# Fitting a minibinder to a response regulatory domain

The binder covered a mixed surface on a response regulatory domain-containing protein from Methylobacteriaceae. A helix offered greasy side chains beside acidic ones, a neighbouring loop exposed a proline, a tyrosine and a leucine, and another helix presented glutamine and arginine.

Target sequence: MSIPPNASATRVLIVEDEDLVRMMAVDMLEDAGFAVVEAACADEAWAILQSRSDIGVLFTDIEMPGSMNGFVLAARVAERWPQIRLVITSGRCRPAPRDVPDHGMFVPKPYLADQVLRAFERARAH

Starting binder, 84 residues: PLAGLSPGERERRERAKRERRAAYLALAVETYKPFLPPEAHDELIAMARSGELEEGEEYYAAEMRKHPLGKAVIDDGKIPPEIQ

The two are predicted to dock like this:
Amino acid sequence: MSIPPNASATRVLIVEDEDLVRMMAVDMLEDAGFAVVEAACADEAWAILQSRSDIGVLFTDIEMPGSMNGFVLAARVAERWPQIRLVITSGRCRPAPRDVPDHGMFVPKPYLADQVLRAFERARAH
Amino acid sequence: PLAGLSPGERERRERAKRERRAAYLALAVETYKPFLPPEAHDELIAMARSGELEEGEEYYAAEMRKHPLGKAVIDDGKIPPEIQ
């Protein structure tokens, strides 16, 4: 007996520069039935978002090097695509200040699958 | 979608996934060591190494919840003010 998948799987853009963490997040999300698109930095993620219309969730690290960090990315996404749900992850080195958009959900690193999936459910609800 | 993976390729992919999951559990246990009793820490590392990952993850979450800051991490995704 099998349960057919949802006809339109939710597509998640994961933004994470650390290979182990990114591969682990992809594994978790694919195993839970999500379609996953990867980016290793905020600039790559921004380019993907401008070229696609099917991203439902942004799952981004805020502690990324580069000209745009994940915090700036999340703020811009909230303005341009308010329908995209935001889930933000942070490491132990530098937690985000109060600049997180009002409806962003946090998942502290390192995270386990249950933590991420609960955050995705809550982000969907506001 | 489709690549009809050989039995060997499928097995290697599954092993790699288990290994990443085990490594990430061990990383979590090490990162949040101050929120865990020392005996739970040692047992969790052993469980990650033996591949008892579901049981290890449940035990980790339960032990983290016993510490107020660990509970905030596990249940609420909160960053305690003291960490700043």

The binder's first helix lay across the target's Leu20, Met23, Met24 and Pro110. Its third helix met the target's Leu112, its fourth reached Arg118, and the loop after it lay near Pro95.

All structures and binding changes here were computed, not observed in an experiment. Each step made one or more mutations in the reference, meaning the best binder up to that point.

## 1. Ile79 to Leu

Predicted affinity for the Ile79 to Leu variant went up. In the binder's loop, isoleucine had rested against the target's Pro95, whereas leucine settled against Phe106 and Pro108. The binder's Arg20 also picked up the target's Met24. Leucine branches farther from the backbone, which may have suited this hydrophobic patch. The variant became the reference.

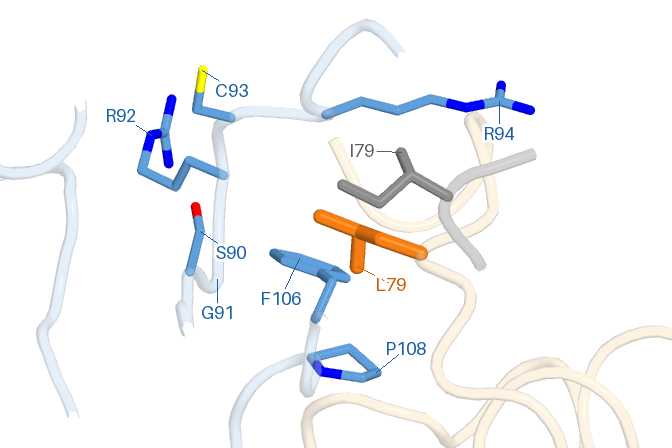
Ile79 to Leu, with the old side chain gray, the new one orange, and target residues, including Phe106 and Pro108, blue. In every panel, a dashed line is a polar contact in that particular model; a bond that most other predictions lack is treated as absent in the text.

## 2. Ala23 to Phe and Ile74 to Glu

With Ala23 to Phe and Ile74 to Glu, the binder was predicted to bind far more weakly than the reference. In the first helix, phenylalanine leaned on the target's Leu20, which alanine had only grazed. In the fourth, glutamate replaced a backbone hydrogen bond to the target's Arg118 with a salt bridge and also engaged Arg122.

However, the binder shifted, and its Val73 and Asp75 lost their bonds to the target's Gln115 and Arg118, respectively. The new contacts apparently did not pay for that disturbance, though neither mutation could be blamed alone. Both were dropped.

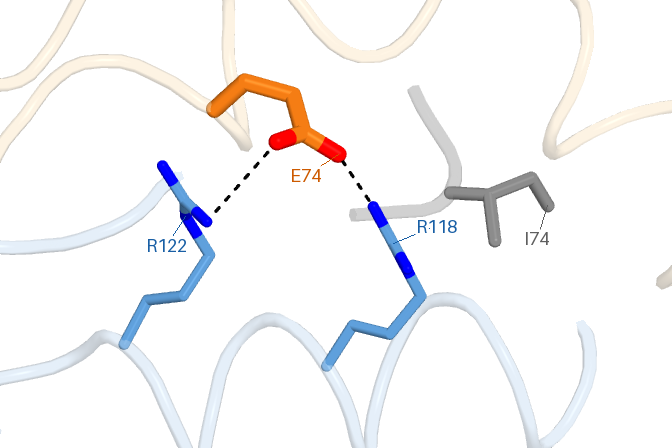
Ile74 to Glu near the target's Arg118 and Arg122, with the old binder laid onto the new pose.

## 3. Tyr32 to Trp

The Tyr32 to Trp variant was expected to be less able to bind the target. From the first helix, tyrosine had touched the target's Lys109 and Pro110 and hydrogen-bonded to the Lys109 backbone. Tryptophan kept only the Pro110 contact. A larger ring was probably a poor exchange for a well-placed hydroxyl, and tyrosine stayed.

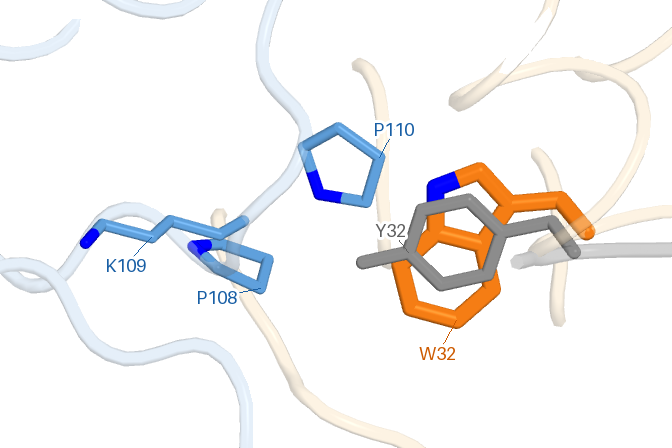
Tyr32 to Trp beside the target's Lys109 and Pro110.

## 4. Arg21 to Phe and Tyr24 to Asn

Predicted affinity fell sharply with Arg21 to Phe and Tyr24 to Asn, both in the first helix. Arg21 had only brushed the target's Met24, but Tyr24 had spanned its Val21, Met24, Pro110 and Tyr111. The variant could not be placed reliably on the target. Exchanging that broad ring for a small polar group was the likelier cause, although it was not tested alone. The pair was discarded.

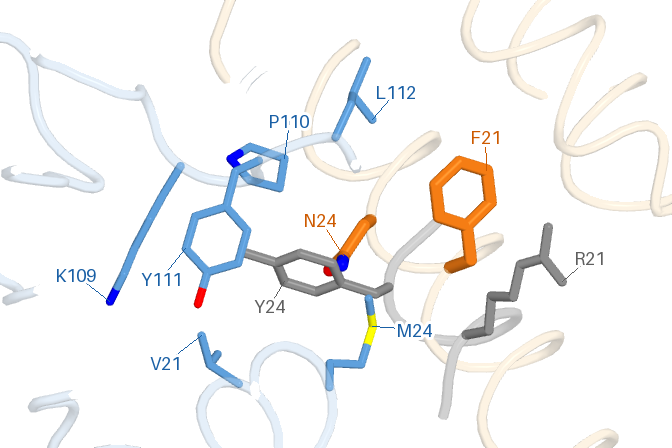
Tyr24 to Asn and Arg21 to Phe, with the target's Val21, Met24, Pro110 and Tyr111.

## 5. Ala28 to Val

Changing Ala28 to Val gave a binder predicted to bind about as strongly as the reference. Both side chains sat on the target's Pro110. Nearby, the binder's Tyr24 gained contact with the target's Leu20 and a hydrogen bond to its Tyr111 backbone, while the binder's Leu27 left Pro110 and Asp75 lost its salt bridge. These changes seemed to cancel, and alanine remained.

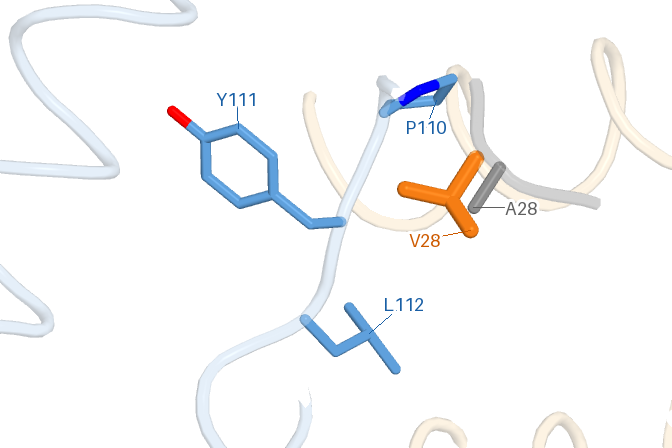
Ala28 to Val next to the target's Pro110, Tyr111 and Leu112.

## 6. Asp75 to Asn

Asp75 to Asn left the binder less able to bind, according to the prediction. In the fourth helix, aspartate had formed a salt bridge with the target's Arg118. Asparagine, similar in size but neutral, hardly reached Arg118 or Arg122, and the binder's Arg20 slipped off the target's Met24. Negative charge seemed useful beside these arginines, even though the bridge itself had been dispensable in step 5. Aspartate was retained.

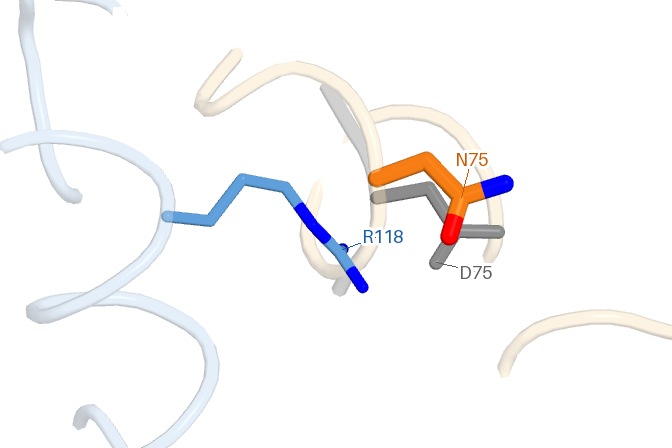
Asp75 to Asn facing the target's Arg118.

## 7. Thr31 to Ile

Computed affinity for the Thr31 to Ile variant dropped steeply. Threonine, in the first helix, had lain against the target's Pro110, and with isoleucine no trustworthy binding arrangement emerged. Extra bulk or the missing hydroxyl may have been responsible, but there were no dependable contacts to settle the question. The reference was unchanged.

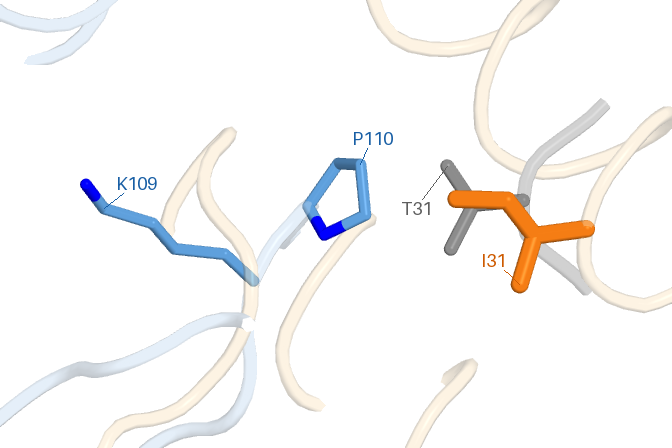
Thr31 to Ile near the target's Lys109 and Pro110, with the variant laid onto the earlier design's pose.

## 8. Ala28 to Met and Lys78 to Ile

Carrying Ala28 to Met and Lys78 to Ile, the binder was predicted to bind more strongly than the reference. Methionine kept alanine's contact with the target's Pro110 and extended to Leu112. Loop position 78 remained marginal, with lysine skimming the target's Pro108 and isoleucine skimming both Pro108 and Arg94.

The binder's Tyr24 gained a hydrogen bond to the target's Tyr111 backbone and Leu79 reached the target's Gly91, while the Asp75 salt bridge disappeared. Methionine's flexible reach, longer than valine's, offered a plausible explanation, but removing a positive charge near Arg94 could also have helped. Both mutations entered the reference.

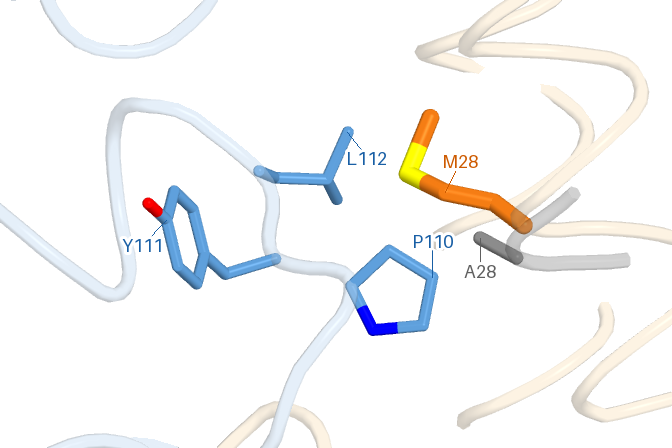
Ala28 to Met alongside the target's Pro110, Tyr111 and Leu112.

## 9. Tyr60 to Phe and Ile74 to Leu

The variant with Tyr60 to Phe and Ile74 to Leu was expected to be about as able to bind as the reference. In the third helix, phenylalanine touched the target's Leu112 as tyrosine had. Leu74 kept the backbone bond to the target's Arg118 and also reached Leu112, while the binder's Glu57 withdrew from it. The binder's Tyr32 moved its hydrogen bond from the target's Lys109 backbone to that of Pro110. Contacts seemed to be traded evenly, and neither mutation was kept.

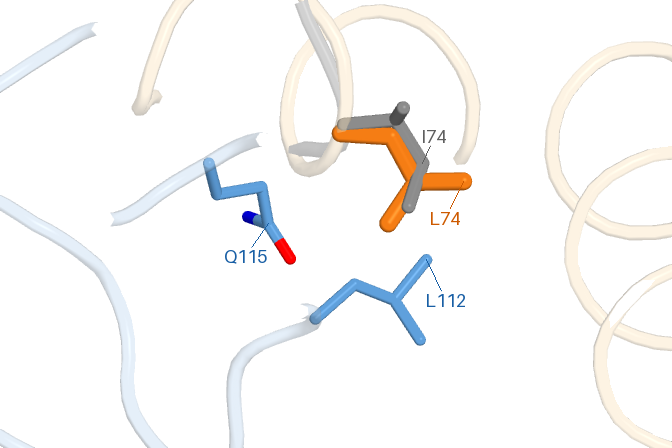
Ile74 to Leu near the target's Leu112 and Gln115.

## 10. Arg21 to Trp

Predicted affinity for the Arg21 to Trp variant went down. Both residues lay against the target's Met24, so the large ring found no new partner. Small rearrangements around the binder's Met28 and Tyr32 did not clearly explain the decline. Arginine may have suited the acidic surroundings better, and it stayed.

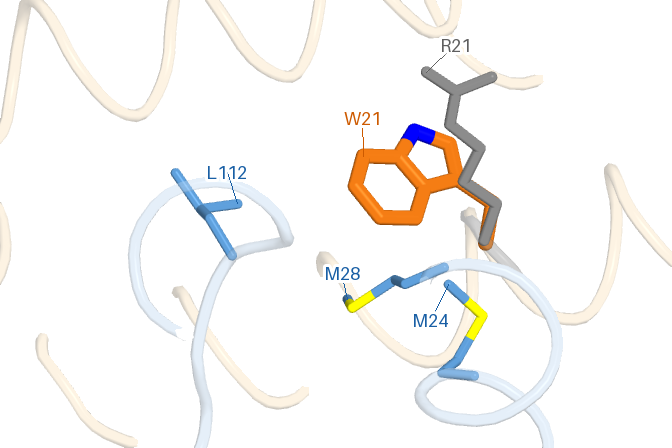
Arg21 to Trp by the target's Met24, Met28 and Leu112.

## 11. Tyr32 to Arg

With Tyr32 to Arg, modelled binding was about as strong as that of the reference. Arginine gave up the ring's packing on the target's Lys109 and Pro110, and the binder's Tyr24 and Leu27 each lost some contact, but the hydrogen bond to the Lys109 backbone survived. Set beside step 3, this suggested that donating a bond to this loop mattered more than being aromatic. With no gain, tyrosine remained.

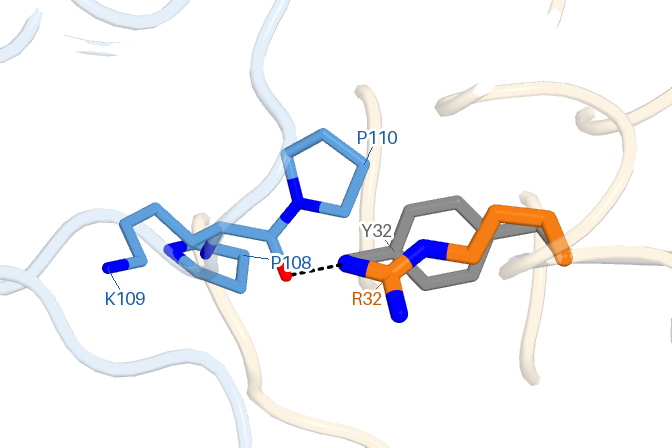
Tyr32 to Arg beside the target's Pro108, Lys109 and Pro110.

## 12. Arg20 to Val and Arg65 to Met

Together, Arg20 to Val and Arg65 to Met were predicted to leave the binder less able to bind. Valine preserved the first helix's contacts with the target's Leu20, Met23 and Met24 but could not form arginine's salt bridge with Asp27. In the third helix, Met65 removed a positive charge near the target's Arg118 and made no lasting contact. Some packing on the target's loop was also lost. The missing salt bridge may have outweighed any relief from repulsion, but the effects were not separated. Both arginines stayed.

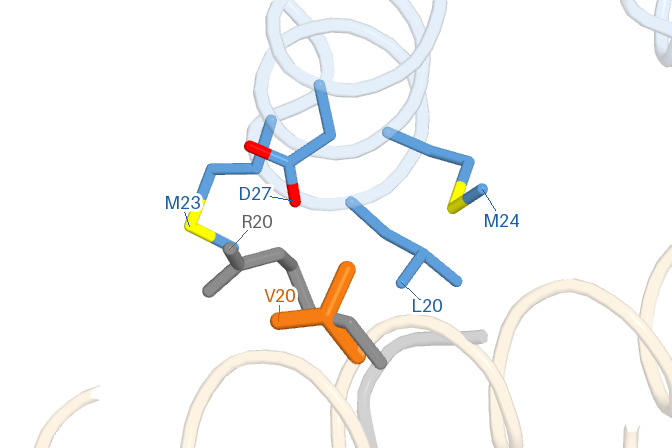
Arg20 to Val among the target's Leu20, Met23, Met24 and Asp27.

## 13. Lys17 to Asp

Predicted affinity for the Lys17 to Asp variant stayed about the same. Lysine, in the first helix, had touched the target's Asp27, while aspartate had no stable partner. Tolerance of a charge reversal suggested that this position contributed little. The mutation was not adopted.

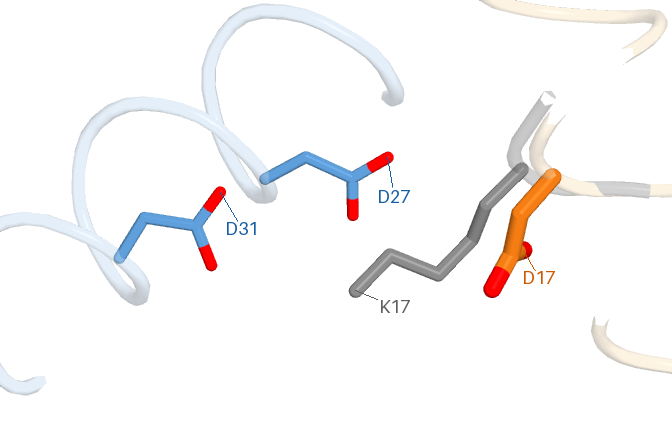
Lys17 to Asp near the target's Asp27 and Asp31.

## 14. Gly77 to Asn

After Gly77 to Asn, the binder was predicted to bind more strongly than the reference. Glycine, in the loop, had offered a backbone hydrogen bond to the target's Arg94. Asparagine instead nestled against the target's Val107 and Pro108 and hydrogen-bonded to both the backbone and side chain of Gln115. Its compact amide, able to donate and accept hydrogen bonds, probably anchored the loop. The binder's Arg65 also no longer sat near the target's like-charged Arg118. This variant became the reference.

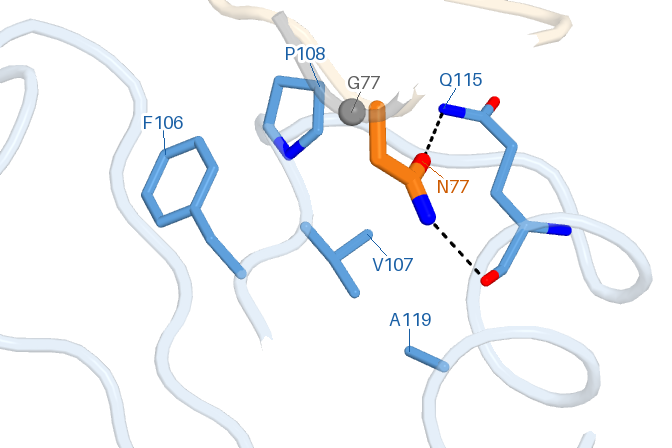
Gly77 to Asn among the target's Val107, Pro108 and Gln115.

## 15. Val73 to Ile

The Val73 to Ile variant was expected to be just about as able to bind the target. Both residues bonded to the target's Gln115 through the fourth helix's backbone, so an extra carbon presumably had little to add. The binder's Tyr32 gained a hydrogen bond to the target's Pro110 backbone without evident benefit. Valine was kept.

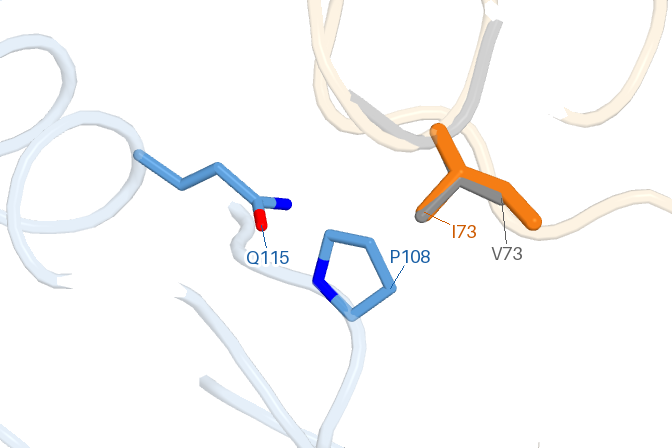
Val73 to Ile near the target's Pro108 and Gln115.

## 16. Glu82 to Thr

Computed affinity for the Glu82 to Thr variant was essentially unchanged. Near the binder's tail end, neither residue held a persistent contact with the target, which probably explained the indifference. Glutamate remained.

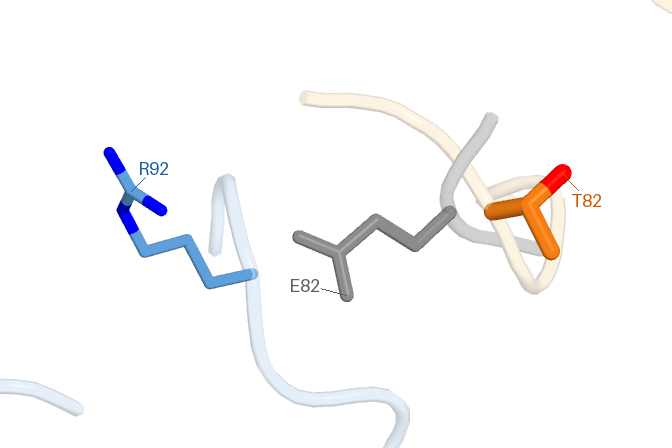
Glu82 to Thr, with the target's Arg92.

## 17. Ala23 to Met

With Ala23 to Met, the binder was predicted to bind about as strongly as the reference. Alanine already touched the target's Leu20, and methionine reached nothing further. Added length apparently brought little here, so alanine stayed.

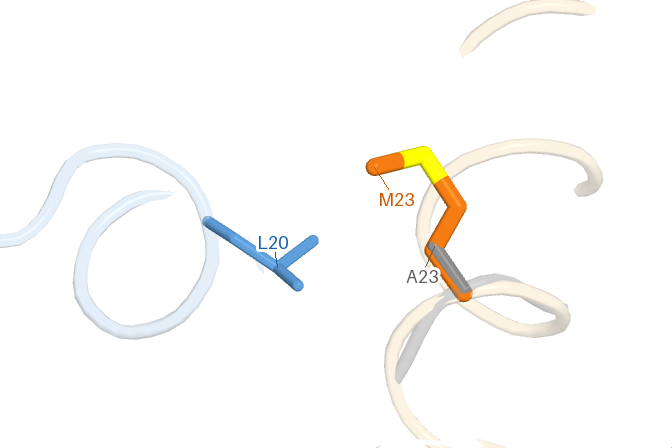
Ala23 to Met beside the target's Leu20.

## What this target wanted from a binder

The best design was the reference from step 14, combining Ala28 to Met, Gly77 to Asn, Lys78 to Ile and Ile79 to Leu. Its interface was modelled with confidence, and its predicted binding was far stronger than that of the starting binder.

Final binder: PLAGLSPGERERRERAKRERRAAYLALMVETYKPFLPPEAHDELIAMARSGELEEGEEYYAAEMRKHPLGKAVIDDNILPPEIQ

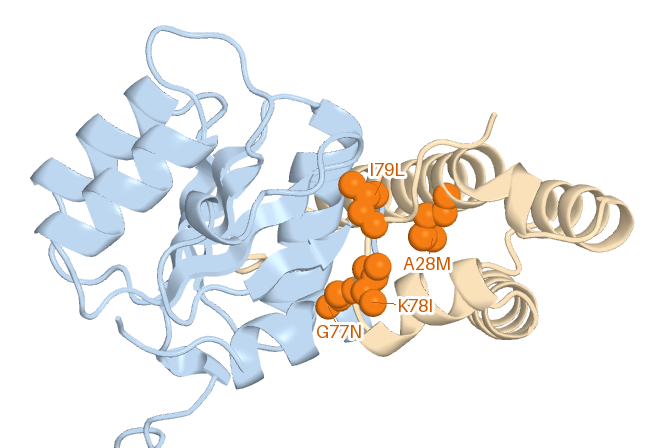
The whole final complex, with the target pale blue, the binder pale orange and the side chains that differ from the start as orange spheres.

The predictions favored a close hydrophobic fit around the target's Pro110 and Leu112. On the binder, that meant a broad aromatic at position 24, threonine at 31 and a hydrogen-bond donor at 32 that could reach the loop's backbone. Methionine at 28 also fitted, though it shared its credit with Ile78. In the binder's loop, the predictions favored a small amide at 77 for the target's Gln115 and leucine at 79 for its Phe106 and Pro108.

Complementary charges appeared worth keeping, with the binder's Arg20 facing the target's Asp27 and its Asp75 near Arg118. Binder positions 17, 23, 73 and 82 tolerated substitution without gain. The predictions argued against bulk that found no new partner, such as tryptophan at 21 or 32, against isoleucine at 31, and against combinations that removed the Tyr24 ring or displaced the binder from its established contacts.